Substitutions in a nanobody against a Cryobacterium tetratricopeptide repeat protein

The target was a tetratricopeptide repeat protein from Cryobacterium.

Target sequence: MHEWTRLAAYARQHRGKVYFDQGNFDGALADFTAAVFLREKDGADADELDSSLLAVAVVESHIAARGLPA

Starting nanobody, numbered sequentially along the chain: EVQLLESGGGEVQPGGSLRLSCAASGFTGSILMMSWYRQAPGKQREWVSTILSTGVIDYAESVKGRFTISRDNAKNTLYLQMSSLRAEDTAVYYCATSVIITTPGGELKAKRYWGQGTLVTVKP

Predicted structure:
């Protein structure tokens, strides 16, 4: 397990949450996506990977809602 | 319940190509990502490639430029096109998928399913 990769994934997850709270869903999606891949490469615990993956799904649902008629 | 069936493994000469398939069935929710992993004898399982539901793809450095992941959404089938194969690519290749589920308490969770694996042997 590489400490640098783990820290990078954590940083991307954290910034993604800040972007999400600001309504910047495109930025949040990019950060959560990066966290998913970093955690897969690191062999992170299932809970960490699942957290990032769920964040992607939630942000994706907000992005999809922008395209739906009322 | 999601079931994954890998196929396409076999023996190949160095520099050869194979295409692995992973057919997903029994899904009841949204598939969030599909991945390939591999495990060589005596080694830990390692990540090879992932395609997310968003369409974003990444690869392990050891396979970049040689392997291509793709998905047929109509068939819920994941592919791994392997080319320029080397002896160090010899491993059992596993398909994995993550699906959103809702717990009895109403919370969303990701659940991961694994296939049984398909053996790829690159001859010396």

All structures and binding effects described here were computed predictions, and none was measured.

Round 1. The binder received three substitutions in CDR2: V to I at position 56, I to W at position 57 and D to I at position 58. For predicted binding, the set was highly detrimental. Binder V56 had rested against target T33 and F37, I57 had grazed F37, and D58 had combined contact with F37 and a salt bridge to target K41. Isoleucine could not preserve that charge pair, but the variant had no reliable placement, and no single change could be blamed. The starting design remained the current lead.

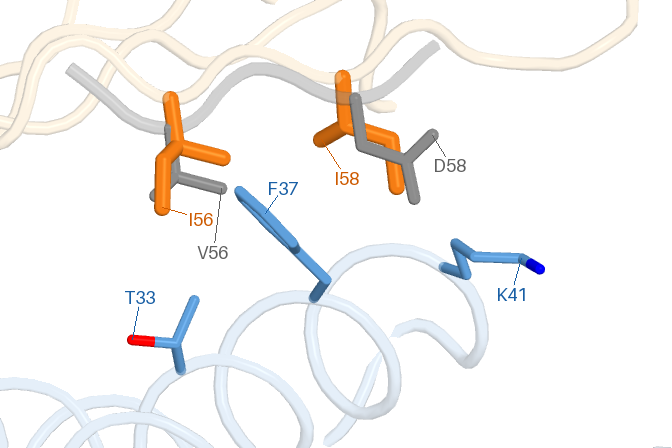
V to I at position 56 and D to I at position 58, with old side chains in gray, new ones in orange and target T33, F37 and K41 in blue. In every panel, a dashed line is a polar contact in that particular model; only those that persist from model to model count as bonds in the text.

Round 2. The substitution I to L at position 57 gave essentially no predicted change from the current lead and was not kept. Both isomers only brushed target F37, so the branching of this side chain probably mattered little.

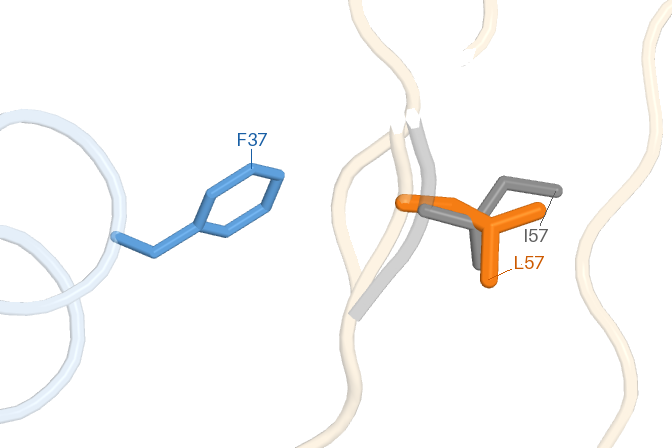
I to L at position 57, with target F37.

Round 3. Bearing A to V at position 110, in CDR3, the binder was predicted to bind more strongly. Alanine had contacted target D50, whereas valine also reached target L53 and L54, and its extra methyl groups plausibly covered more of this hydrophobic helical surface. Elsewhere, binder R112 switched its salt bridge from target E40 to D50, binder S35 lost its hydrogen bond to E40, and binder K64 approached the like-charged target K41. The variant became the current lead.

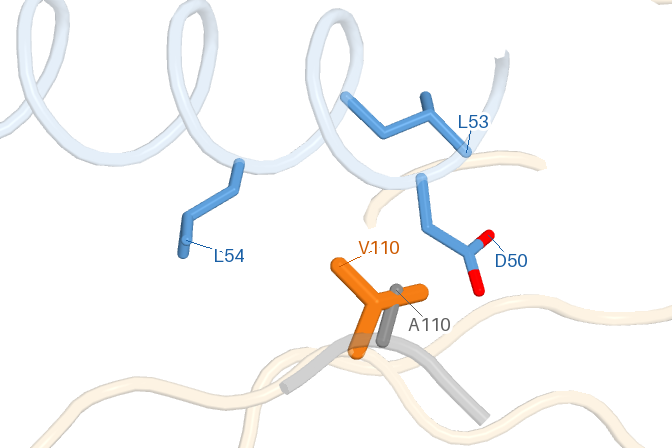
A to V at position 110, with target D50, L53 and L54.

Round 4. When L to Y at position 52, S to R at position 53 and K to R at position 109 were introduced, much looser binding was predicted, and the set was dropped. Binder L52 had lain against target F37, S53 had hydrogen-bonded to target E60, and K109 had only skimmed target L54. Larger side chains may have crowded the interface, although no dependable complex emerged to show where.

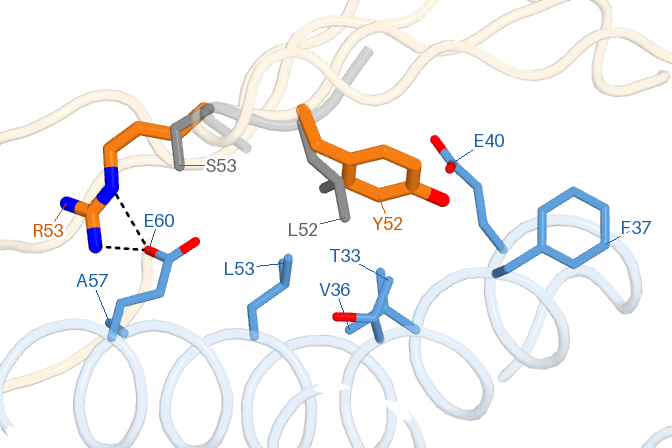
L to Y at position 52 and S to R at position 53, with target residues including F37 and E60.

Round 5. For modelled binding, V to Y at position 110 was strongly detrimental, so valine stayed. It had fitted against target D50, L53 and L54, whereas the tyrosine variant could not be positioned with confidence. Since valine had outperformed alanine, the site seemed to have room for a modest increase in size but not for this aromatic ring.

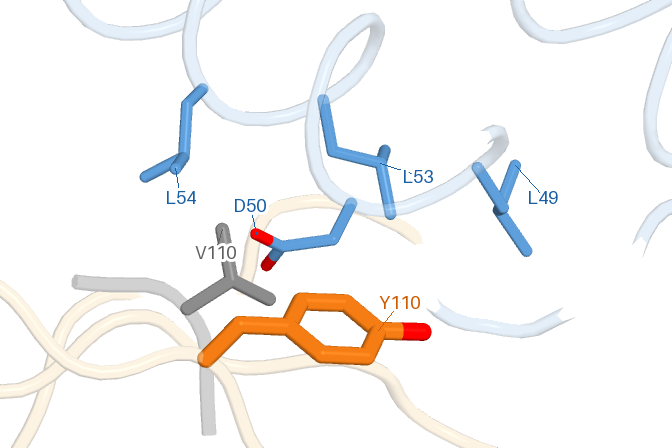
V to Y at position 110, with target L49, D50, L53 and L54.

Round 6. Together, Y to N at position 59, V to D at position 110 and R to Y at position 112 were a large predicted regression from the current lead and were discarded. Binder Y59 had scarcely met target K41, but V110 had contacted target D50, L53 and L54, and R112 had paired with D50. Removing a positive partner of D50 while adding a negative neighbour may have caused repulsion. The variant's binding geometry was uncertain, however, and the three effects could not be separated.

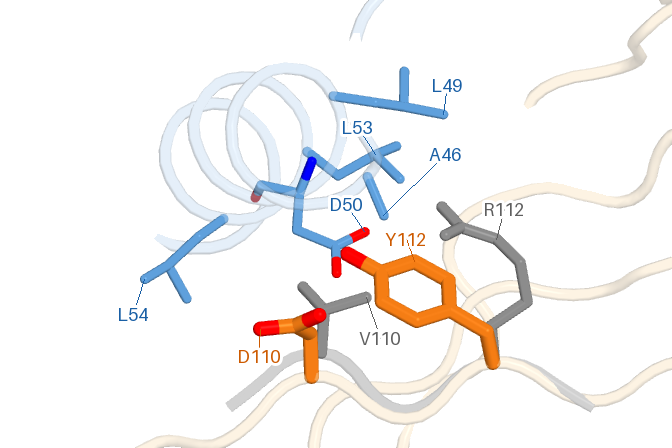
V to D at position 110 and R to Y at position 112, laid onto the earlier design's pose, with target residues including D50, L53 and L54.

Round 7. With L to T at position 32, in CDR1, the binder was expected to bind with about the same strength. Leucine had touched target L53 and A57, and the smaller, more polar threonine kept only L53. The contact with A57 therefore appeared dispensable. The current lead retained leucine.

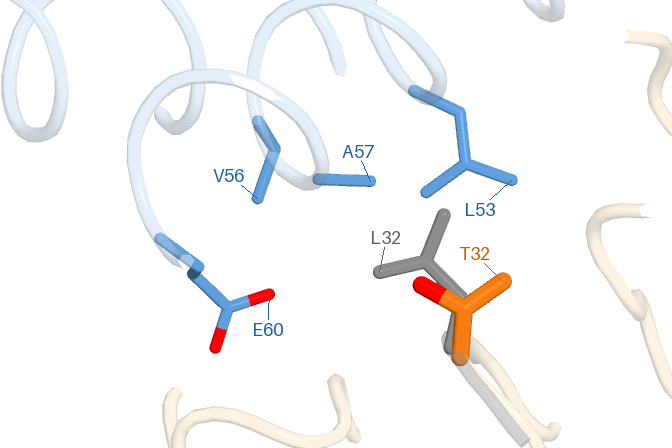
L to T at position 32, with target L53, V56, A57 and E60.

Round 8. Introducing L to Y at position 52 alone gave far looser predicted binding, and it was rejected. Leucine had packed against target F37, while tyrosine left the binder without a credible docking arrangement, perhaps because its rigid ring did not fit. This substitution could have sufficed for the loss in round 4, though that did not clear the other two.

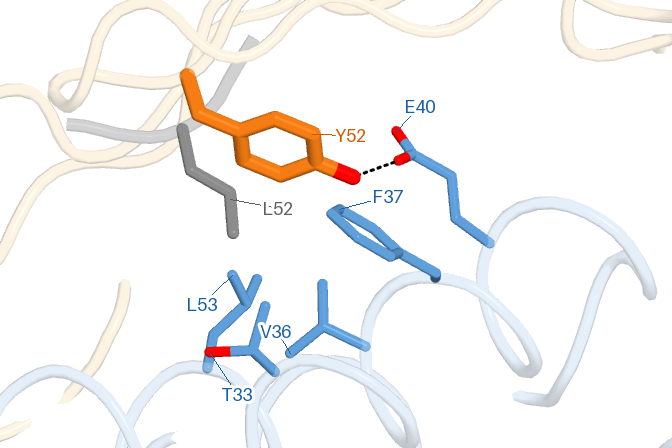
L to Y at position 52, with target T33, V36, F37, E40 and L53.

Round 9. For computed binding, T to W at position 50 was severely detrimental, and threonine was retained. This CDR2 residue had sat against target F37 and E40 and hydrogen-bonded to E40. Tryptophan removed the hydroxyl and added considerable bulk, either of which might explain why no trustworthy complex was obtained.

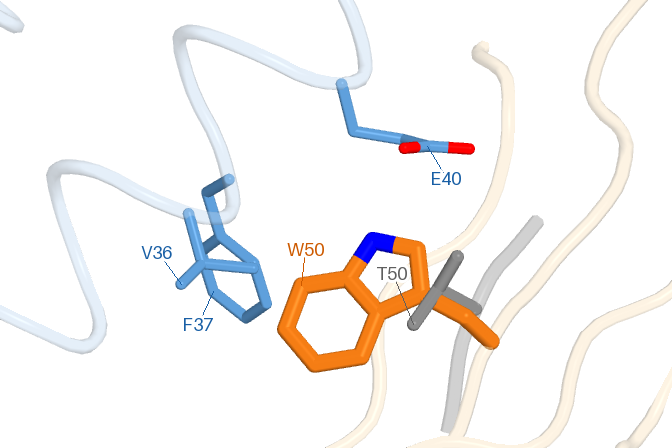
T to W at position 50, with target V36, F37 and E40.

Round 10. The substitution T to K at position 54 brought no appreciable predicted change from the current lead and was not adopted. Lysine lay against target E60, as threonine had, but formed no salt bridge despite its complementary charge. Binder S53 lost its hydrogen bond to E60, and binder V56 lost contact with target T33. Placing opposite charges close together was evidently not enough for a net gain.

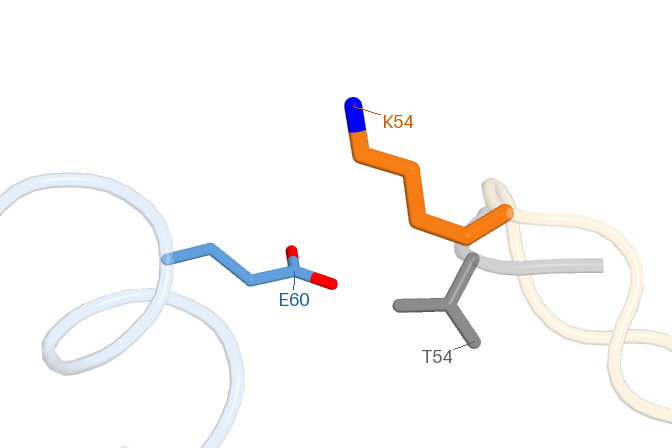
T to K at position 54, with target E60.

Round 11. Carrying I to E at position 57, the binder had roughly unchanged predicted affinity, so the current lead stood. Glutamate, like isoleucine, made only glancing contact with target F37, although binder M33 and T50 ceased packing against target E40. Tolerance of both leucine and a charged residue suggested that position 57 was peripheral.

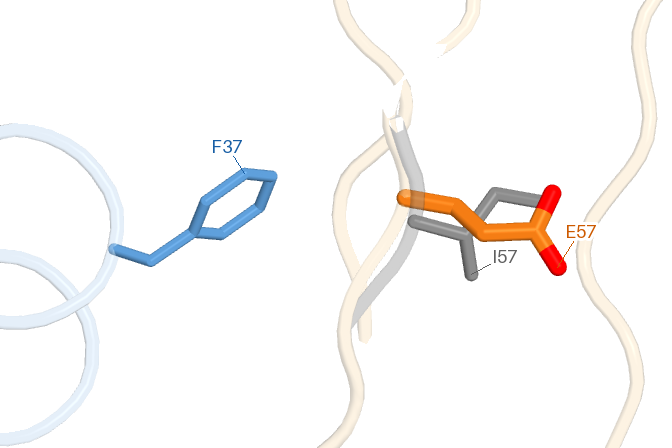
I to E at position 57, with target F37.

Round 12. When I to M at position 100 was introduced in CDR3, tighter binding was predicted, and the variant became the current lead. Both side chains contacted target L54, and binder L32 lost its contact with target A57, so the contacts did not explain the gain. Flexible, unbranched methionine may simply have settled against L54 more comfortably.

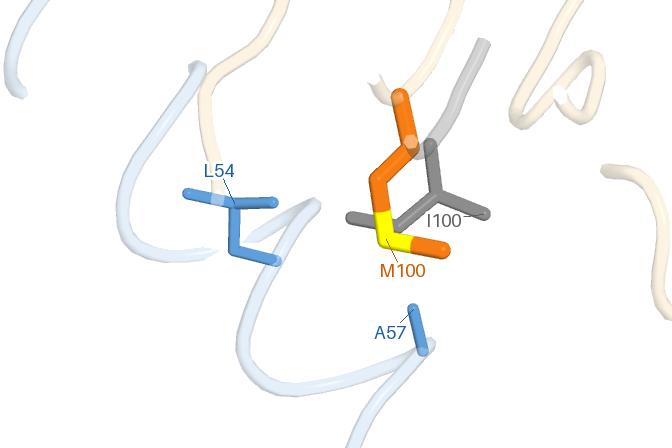
I to M at position 100, with target L54 and A57.

Round 13. For predicted binding, the combination of L to K at position 32, T to S at position 54 and T to V at position 102 was detrimental and was set aside. Binder K32 kept contact with target L53 and added a salt bridge to target E60, while binder S35 regained its hydrogen bond to target E40. However, binder S54 hardly reached E60, binder V56 lost target T33, and position 102 had no consistent target contact in either form. The new polar interactions perhaps failed to repay the lost packing.

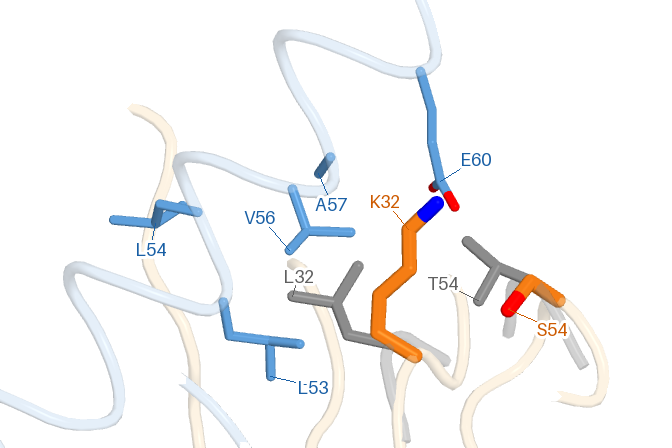
L to K at position 32 and T to S at position 54, with target residues including L53 and E60.

Round 14. The substitution M to L at position 33, in CDR1, was a modelled regression from the current lead, which kept methionine. Methionine had spanned target E40, L49 and L53, whereas leucine reached only L53. The salt bridge between binder R112 and target D50 also disappeared. Both side chains were hydrophobic, so length and flexibility were the likelier difference.

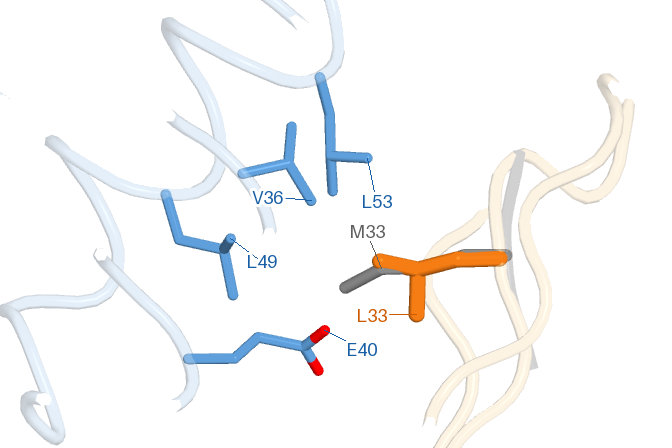
M to L at position 33, with target V36, E40, L49 and L53.

Round 15. Bearing D to I at position 58, the binder was predicted to bind far less strongly, and aspartate stayed. Isoleucine preserved contact with target F37 but lost the salt bridge to target K41. The binder also shifted on the target, and its framework W47 lost a hydrogen bond to target E40. The carboxylate probably helped orient the binder, and its removal may have contributed to the result in round 1.

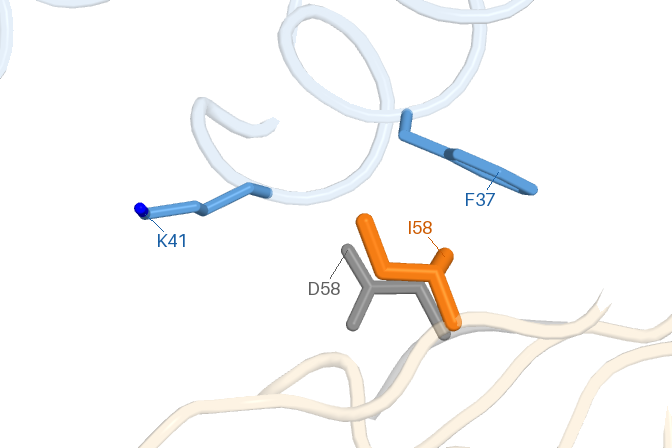
D to I at position 58, with target F37 and K41.

Round 16. Introducing L to V at position 52 led to looser computed binding, and it was not carried forward. Valine still met target F37, and binder S35 gained a hydrogen bond to target E40, so the contacts alone did not account for the loss. Taken with round 8, this suggested that leucine's intermediate size and shape suited the site.

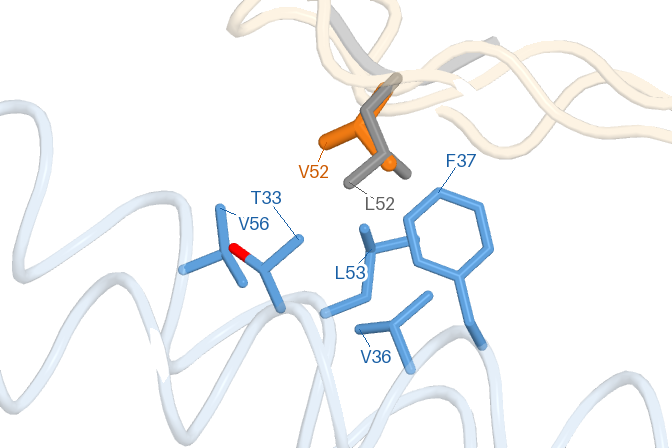
L to V at position 52, with target T33, V36, F37, L53 and V56.

Round 17. For expected binding, T to K at position 50, L to F at position 52 and L to F at position 108 were together highly detrimental, and none was kept. Binder T50 and L52 had both contacted target F37, with T50 also hydrogen-bonding to target E40, while binder L108 had lightly touched target L54 and V58. The variant had no well-defined placement. Crowding at positions 50 and 52 would have matched rounds 8 and 9, but the individual effects remained unresolved.

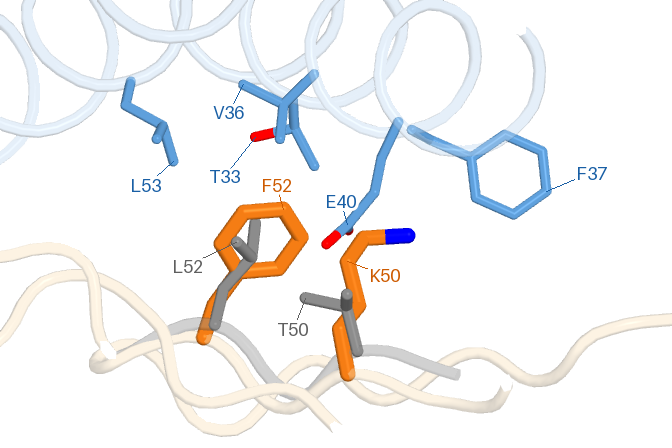
T to K at position 50 and L to F at position 52, with target residues including F37 and E40.

Round 18. The substitution L to I at position 32 was a predicted step back from the current lead, so leucine remained. Isoleucine held target L53 and added A57, but neighbouring binder M33 lost target L49. Branching near the backbone was not a sufficient explanation, because threonine shared that feature and had been tolerated. The cost may instead have come from disturbing M33.

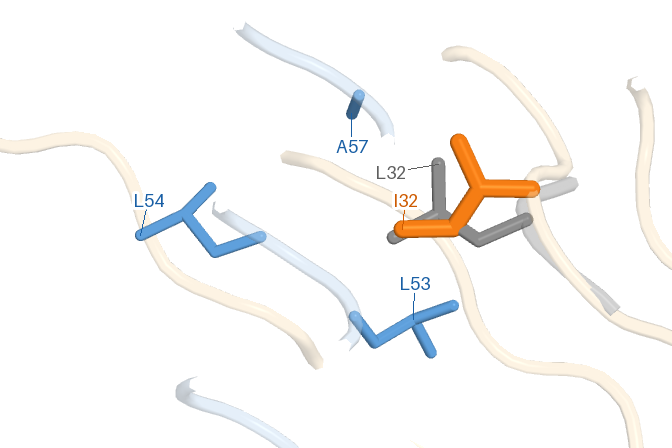
L to I at position 32, with target L53, L54 and A57.

Round 19. With S to Y at position 53, V to A at position 56 and I to T at position 57, the binder was predicted to bind more strongly and became the current lead. Binder Y53 lay against target E60, which serine had by then only grazed. Binder A56 kept target F37 but gave up T33, and T57 stayed at the fringe of F37. Elsewhere, binder L32 regained target A57, S35 hydrogen-bonded to target E40 again, R112 returned from target D50 to E40, and W47 lost target F37. Tyrosine's broader surface may have helped, but the gain could be assigned only to the set.

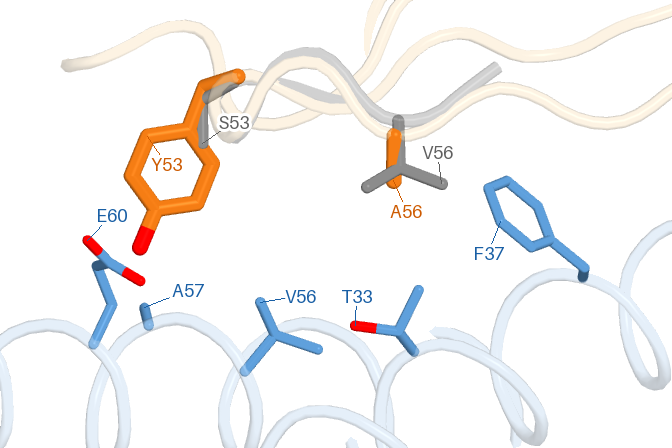
S to Y at position 53 and V to A at position 56, with target residues including T33, F37 and E60.

The design from round 19 was the best overall, with a confidently modelled interface and far better predicted binding than the start. It carried S to Y at position 53, V to A at position 56, I to T at position 57, I to M at position 100 and A to V at position 110.

Final sequence: EVQLLESGGGEVQPGGSLRLSCAASGFTGSILMMSWYRQAPGKQREWVSTILYTGATDYAESVKGRFTISRDNAKNTLYLQMSSLRAEDTAVYYCATSVMITTPGGELKVKRYWGQGTLVTVKP

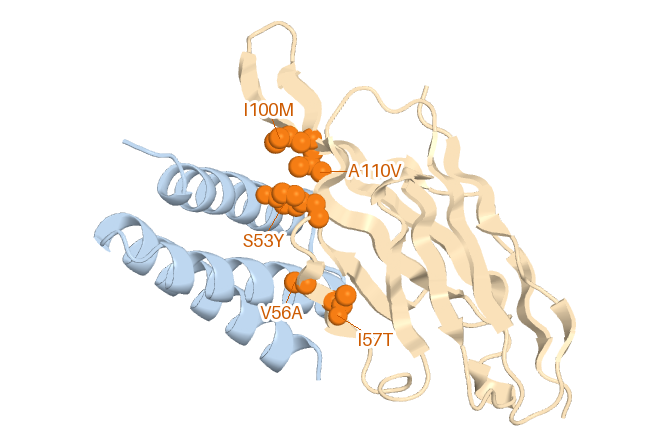
The whole final complex, with the target in pale blue, the binder in pale orange and side chains that differ from the start as orange spheres.

The predictions favored a binder that covered the target's hydrophobic helical surfaces with carefully sized side chains. Around target L49, L53 and L54, they preferred flexible methionines at binder positions 33 and 100 and a compact valine at 110, with leucine or threonine acceptable at 32. Against target F37, they preferred leucine at 52 to both a smaller and a larger residue.

Among the polar contacts, target E40 was served by hydrogen bonds from binder S35, Y37 and T50 and by a salt bridge from R112, which could alternatively pair with target D50. Aspartate at 58 was strongly favored over isoleucine, although its salt bridge to target K41 was not evident in the final complex. Tyrosine at 53, beside target E60, was favored in combination with A56 and T57. Positions 54 and 57 tolerated the single substitutions tried.

The predictions disfavored large aromatic residues at binder positions 50, 52 and 110, shorter side chains at 33 and 52, isoleucine at 32 and a hydrophobic replacement for the acid at 58. Overall, they appeared to favor a close fit over added bulk or an extra charge pair.